Engineer: The target is hydroxymethylphosphonate dioxygenase: MNEKIELSLCDVLSLSKTPGERVTSLFELMQDHGQSFYDESVTQLEHALQAAHLAKTSHATMEQITAALLHDIGHFLMDEHDEQNHFLAEDWQHETVGAQQLAPFFGKAVTEPIFLHVPAKRYLCSVNADYFNGLSRASQRSYELQGGLMTDAEIAEFEQNPFHHTAVLLRRWDDGAKVKGLKVPDLQEYHTEVESCLEHS

The starting nanobody, numbered sequentially along its chain, is: QVQLVESGGGLVQAGGSLRLSCAASGSIFSLATMGWYRQAPGKQRELVATISSSGSTRYADSVKGRFTISRDNAKNTVYLQMNSLKPEDTAVYYCRHIEDTMFSYRSYWGQGTQVTVSS

Folding the sequences together gives this model.
Amino acid sequence: MNEKIELSLCDVLSLSKTPGERVTSLFELMQDHGQSFYDESVTQLEHALQAAHLAKTSHATMEQITAALLHDIGHFLMDEHDEQNHFLAEDWQHETVGAQQLAPFFGKAVTEPIFLHVPAKRYLCSVNADYFNGLSRASQRSYELQGGLMTDAEIAEFEQNPFHHTAVLLRRWDDGAKVKGLKVPDLQEYHTEVESCLEHS
Amino acid sequence: QVQLVESGGGLVQAGGSLRLSCAASGSIFSLATMGWYRQAPGKQRELVATISSSGSTRYADSVKGRFTISRDNAKNTVYLQMNSLKPEDTAVYYCRHIEDTMFSYRSYWGQGTQVTVSS
Repeated sequence: MNEKIELSLCDVLSLSKTPGERVTSLFELMQDHGQSFYDESVTQLEHALQAAHLAKTSHATMEQITAALLHDIGHFLMDEHDEQNHFLAEDWQHETVGAQQLAPFFGKAVTEPIFLHVPAKRYLCSVNADYFNGLSRASQRSYELQGGLMTDAEIAEFEQNPFHHTAVLLRRWDDGAKVKGLKVPDLQEYHTEVESCLEHS
Repeated sequence: QVQLVESGGGLVQAGGSLRLSCAASGSIFSLATMGWYRQAPGKQRELVATISSSGSTRYADSVKGRFTISRDNAKNTVYLQMNSLKPEDTAVYYCRHIEDTMFSYRSYWGQGTQVTVSS
């Protein structure tokens, strides 16, 4: 898993001297590596921006908005530019890579929802039968590859996590962030939220 | 401010039946997913059944074929019909109201009702 990471956030951000400079460097990374397609409708960067916009218009906290903006950062950091060679969704565990790479810089209110946002799909399918039927065919296939329905024990474990409510919200914003051609604010709109969530060092 | 009141619990012999009710107030009931959970002494609370706003259902494997969840939106009430009861069904049964939208995810729980199945 870790040997497939092309970029390390520690390496990318290591020369930044202030929190504001770290946000600028993170946003440059997202600009530079976010132009590949997420799906047939949007790029990786467009998907991230649409998720953050949904969080912001839902009156989410700064941590939740930051989590939405960064939830797929693992895809930005891994070797996924040649997507015709393999299907990368759940096989790469991008949510695990993303949460791990962000952990030196952000607290659990940002990183735990990101870690949980992929299991949240299985959870929602398991507790709300209509959720599965509302997923695209591609999302239904990724759900099945992720393990399908949760067992009763998996449901209980997910529900015990103090951030599972945020993970479900993030899952919903992620699901809604696939609108072709939708105009949303760019990265600079989120500079303050992301900077405020950076852990002091 | 969702309030949930369970009723219909009690003592029943193995093989018997009970019907649980949960009356909800303070919400738009027809839009909610409703659920029944149970917790036996010393055990984790576990999912028993859910019913979505459209009426689609999910059951735990241990109760499939014996329990039926239903809802009456006019009465803001969800039901659990429990047939062929076994001693291992003994638990406190909790009603859960789930508000799950693009903008909100909130769970509300009732106080619980005791079901005891004697051999």

Analyst: All structures and binding effects here are model predictions, not experimental findings.

Engineer: Tell me if Y105T, in the binder's CDR3, compromises binding.

Analyst: Yes, predicted binding is weaker. Tyrosine hydrogen-bonds to target Y123 and packs against H165, V168 and L169. Threonine keeps the V168 and L169 contacts and hydrogen-bonds to H165, but loses Y123, probably for lack of reach.

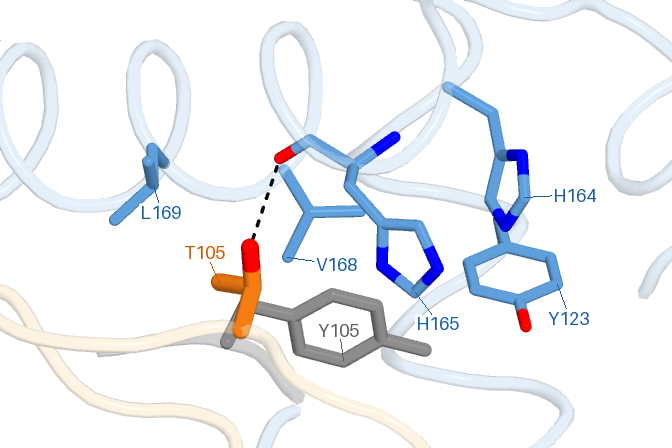
Y105T near target Y123, H165, V168 and L169, with the old side chain gray, the new one orange and the target blue. Here and below, any dashes link polar atoms that lie close in one sampled model; only those that persist from model to model count as bonds in the text.

Engineer: Is binding diminished with S52R, in CDR2?

Analyst: Yes, greatly, in the prediction. Serine hydrogen-bonds to target D130, while the arginine variant has no reliable placement on the target. Its charge might seem to suit aspartate, but it may be too long to fit.

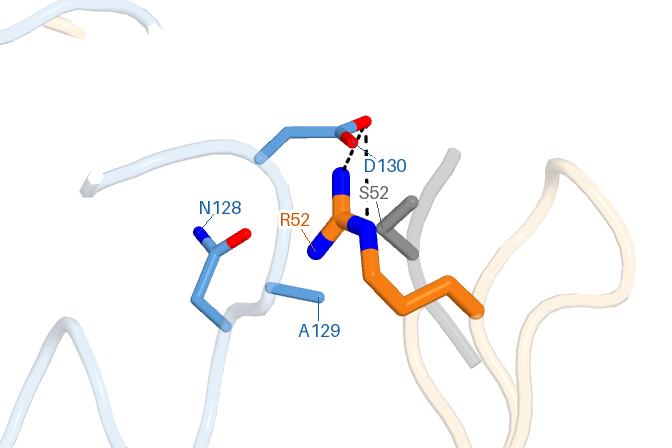
S52R near target N128, A129 and D130.

Engineer: Would I regret ordering D100W, in CDR3?

Analyst: Probably; computed binding gets far worse. The salt bridge to target R172 gives way to packing against L124, V127 and N128, and binder M102 also loses its contact with R172. Hydrophobic bulk seems a poor substitute for the charge pair.

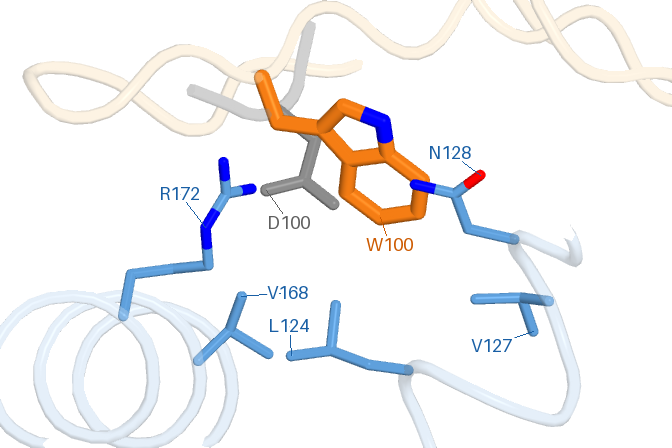
D100W among target L124, V127, N128 and R172.

Engineer: What does T57S, in CDR2, do to affinity?

Analyst: It raises predicted affinity, so this step becomes the running best. Either residue only grazes target A129. Binder M102 gains a backbone hydrogen bond to target S58, but the local contacts don't explain the improvement.

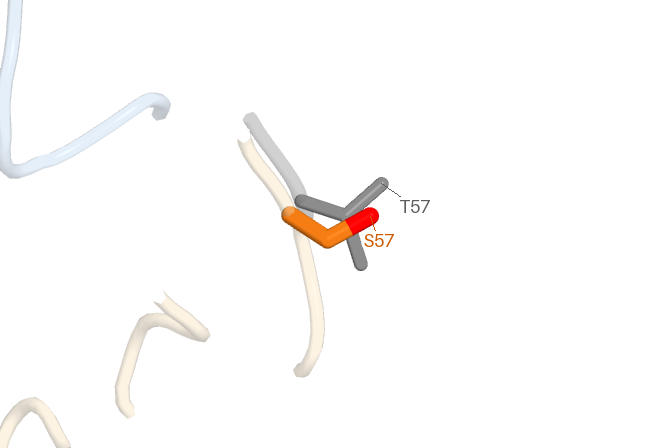
T57S, with no target residue close enough to draw.

Engineer: Does S107Y, in CDR3, enhance affinity over the running best?

Analyst: No, modelled affinity falls sharply. Serine hydrogen-bonds to target H165, whereas tyrosine only brushes H164, and binder M102 loses its backbone bond to target S58. The ring apparently finds no good seat in this design.

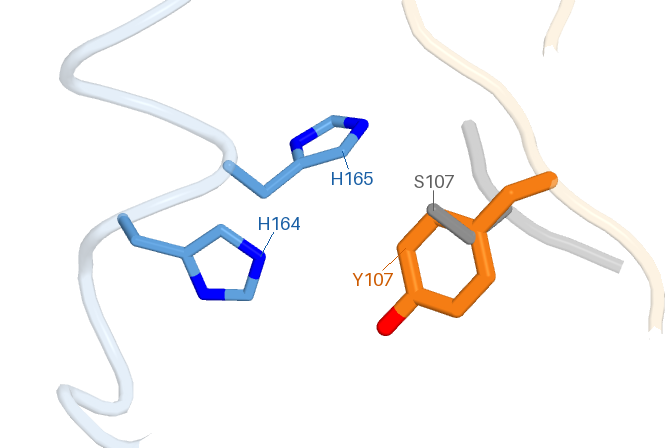
S107Y beside target H164 and H165.

Engineer: Verdict on M102I, F103E and S107Y together, all in CDR3?

Analyst: Beneficial, as predicted, and all three carry forward. I102 keeps the backbone bonds to target S58 and W173, and packs against R172 and W173 instead of L54. E103 rests on target S58, as phenylalanine did. Y107 now lies against target E159, H164 and H165, hydrogen-bonding to H164. In the framework, binder L47 gains a backbone bond to target D152, while binder Y37 leaves E159.

Since S107Y alone hurt, its neighbors probably help seat the ring, but no single mutation can take the credit.

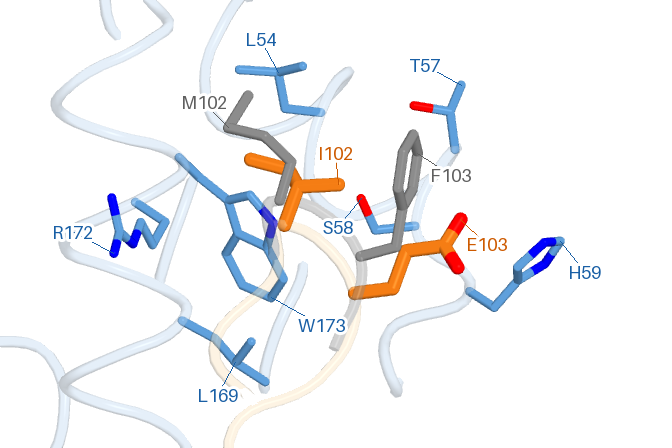
M102I and F103E near target L54, S58, R172 and W173.

Engineer: Tell me if Y107R compromises binding.

Analyst: Yes, severely, in the model. Arginine keeps the hydrogen bond to target H164 but loses the packing against E159, H164 and H165. Binder L47 also lets go of target D152. Hydrogen bonding without the ring seems insufficient.

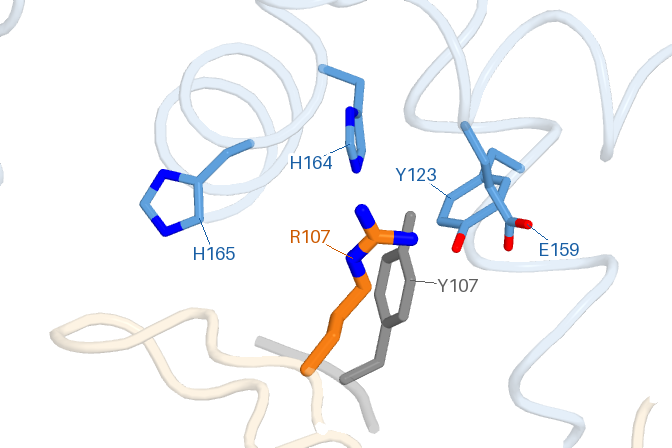
Y107R near target E159, H164 and H165.

Engineer: Is binding diminished with S54V, in CDR2?

Analyst: No, predicted binding is about the same, and the running best keeps serine. Valine cannot hydrogen-bond to target D130, and binder S52 loses its bond there too, while binder T33 gains contact with target N128. Those bonds to D130 appear individually dispensable, or their loss is offset.

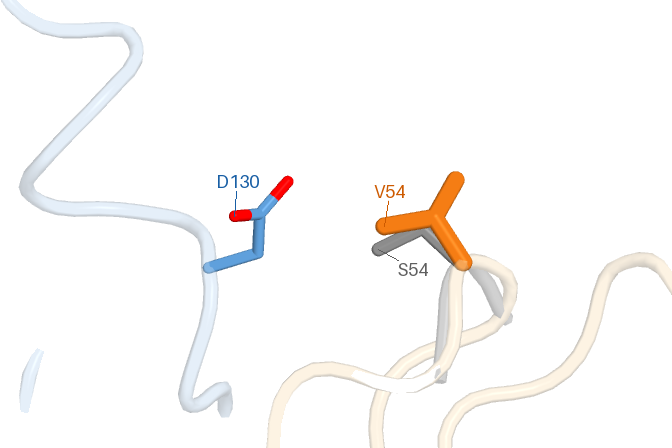
S54V beside target D130.

Engineer: Is S52K something I'd regret ordering?

Analyst: Probably; the prediction is far worse. Serine both touches and hydrogen-bonds to target D130, and with lysine no convincing complex emerges. As the preceding step tolerates losing this bond, the trouble with lysine and arginine is more likely their bulk or charge.

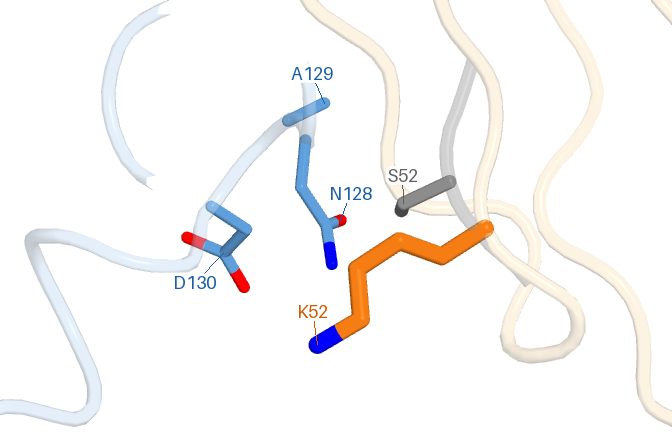
S52K near target N128, A129 and D130.

Engineer: What does Y107F do to affinity?

Analyst: It greatly reduces computed affinity. Phenylalanine still lies against target H164 and H165, but loses the H164 hydrogen bond and the E159 contact. Binder L47 again releases target D152. Taken with Y107R, this suggests the present design needs both ring and hydroxyl.

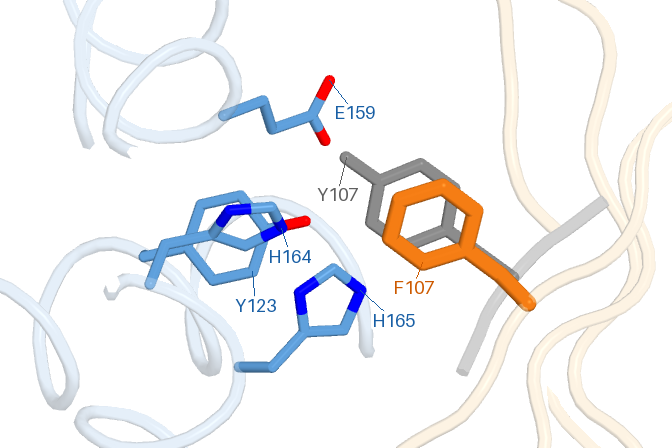
Y107F near target E159, H164 and H165.

Engineer: Does Y105D show enhanced affinity over the running best?

Analyst: No, predicted affinity is much lower. Tyrosine's contacts with target Y123, H165 and V168 disappear, aspartate makes no lasting replacement, and the binder shifts position. Like threonine, it probably cannot cover this partly hydrophobic patch, and its charge may add a penalty.

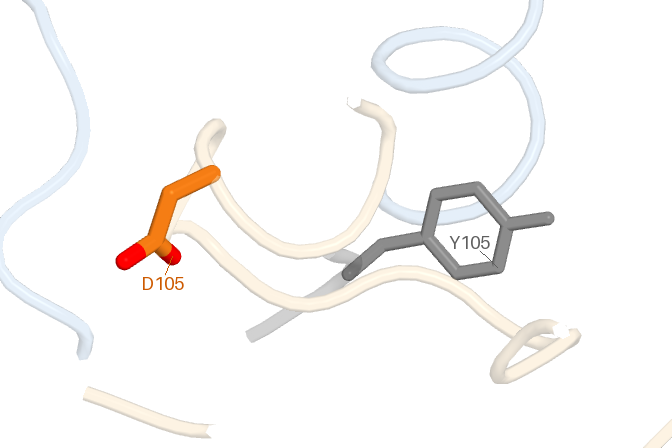
Y105D, with the old binder laid onto the new pose and no target residue close enough to draw.

Engineer: Verdict on D100S, I102D and R106G, all in CDR3?

Analyst: Strongly detrimental, the model says. S100 gives up the salt bridge to target R172. D102 keeps the backbone bond to W173, but loses the one to target S58 and the packing against R172 and W173. G106 drops a faint contact with target H165. Losing the hold around R172 is a plausible cause, though this step cannot separate the mutations.

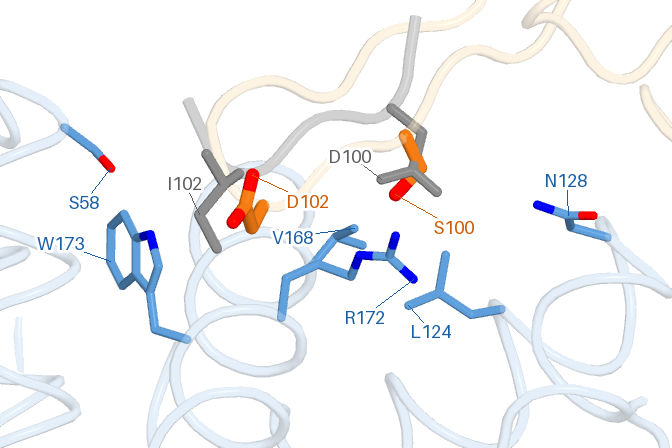
I102D and D100S near target S58, R172 and W173.

Engineer: Tell me if R58W, in CDR2, compromises binding.

Analyst: Yes, predicted binding suffers badly. Arginine hydrogen-bonds to the backbone of target C125 and S126 and packs against L149. Tryptophan keeps the S126 bond and lies against S126, V127 and I155, but loses C125 and L149. Arginine's multiple donors probably suit these backbone carbonyls better.

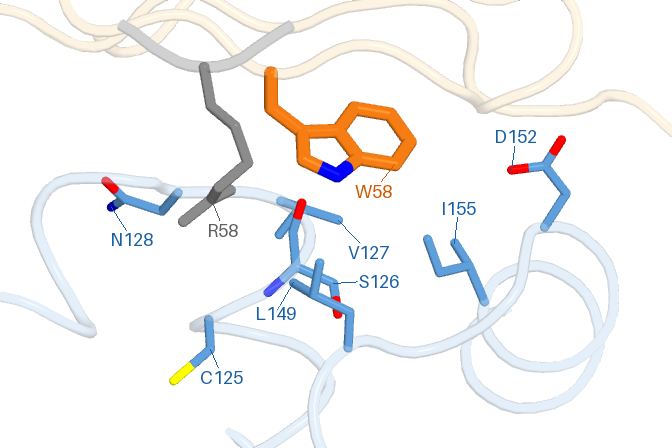
R58W among target C125, S126, V127, L149 and I155.

Engineer: Is binding diminished with T33V, in CDR1?

Analyst: No, it is predicted to be enhanced, and valine joins the running best. Threonine only skims target V127 and N128. Valine packs against N128, and binder D100 gains a hydrogen bond to that residue. Swapping hydroxyl for methyl may give a snugger fit without adding much bulk.

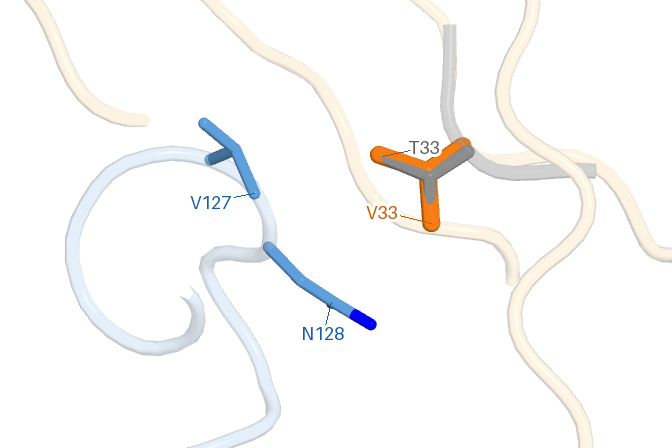
T33V beside target V127 and N128.

Engineer: Would I regret ordering S57N in CDR2 with I102G and Y107K in CDR3?

Analyst: Probably; modelled binding is far worse, with no dependable pose. S57 only grazed target A129, but I102 packed against R172 and W173, and Y107 against E159, H164 and H165. Removing those packing side chains could explain it, though no mutation is isolated here.

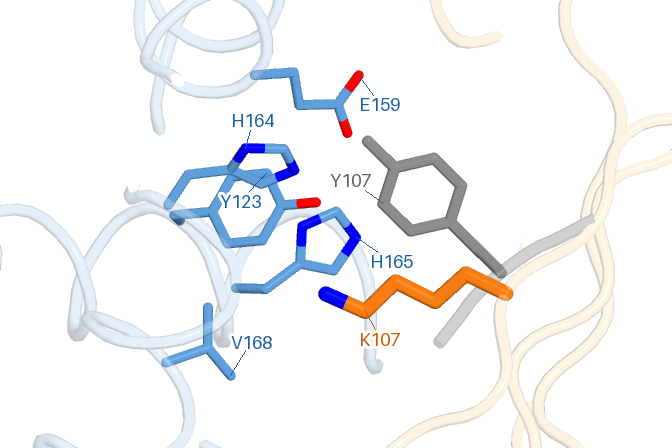
Y107K, with the variant laid onto the earlier design's pose, near target E159, H164 and H165.

Engineer: What does R96H, in CDR3, do to affinity?

Analyst: It cuts predicted affinity steeply. Arginine forms a salt bridge with target E159, while histidine holds no stable contact. Shorter and mostly uncharged, it probably cannot replace that pairing.

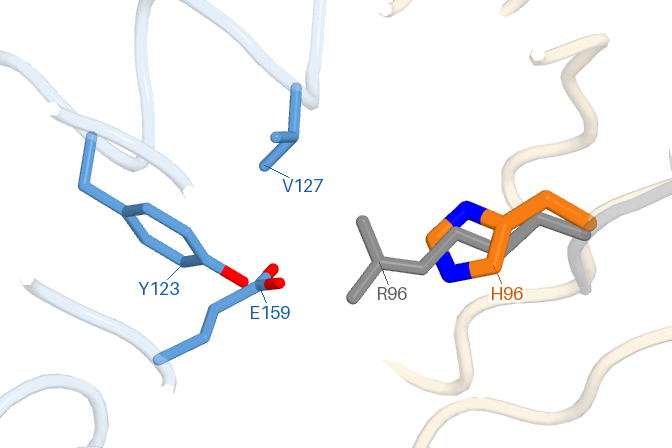
R96H near target Y123, V127 and E159.

Engineer: Which design comes out best overall?

Analyst: The one carrying T33V, T57S, M102I, F103E and S107Y. It is predicted to bind far better than the start, with a confidently modelled interface: QVQLVESGGGLVQAGGSLRLSCAASGSIFSLAVMGWYRQAPGKQRELVATISSSGSSRYADSVKGRFTISRDNAKNTVYLQMNSLKPEDTAVYYCRHIEDTIESYRYYWGQGTQVTVSS

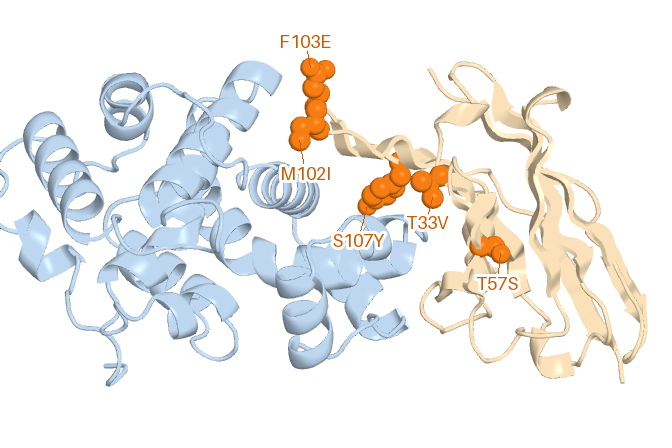
The final complex, with the target pale blue, the binder pale orange and the side chains that differ from the start as orange spheres.

Engineer: So what does this target want from a binder?

Analyst: The predictions favor complementary charges in CDR3: binder R96 against target E159, and binder D100 against target R172. They favor tyrosine at 105, reaching target Y123, H165 and V168. Tyrosine also suits 107, by target H164, though it helps only when it arrives with binder I102 and E103.

Outside CDR3, they favor valine at 33 against target N128, a small serine at 52 beside target D130, and arginine at 58 for the backbone of target C125 and S126. Serine is preferred to threonine at binder position 57, for unclear reasons, while 54 tolerates valine.

They disfavor long, positive side chains at 52, short replacements at 105, losing the ring or hydroxyl once Y107 is seated, and trading salt bridges or backbone hydrogen bonds for aromatic bulk.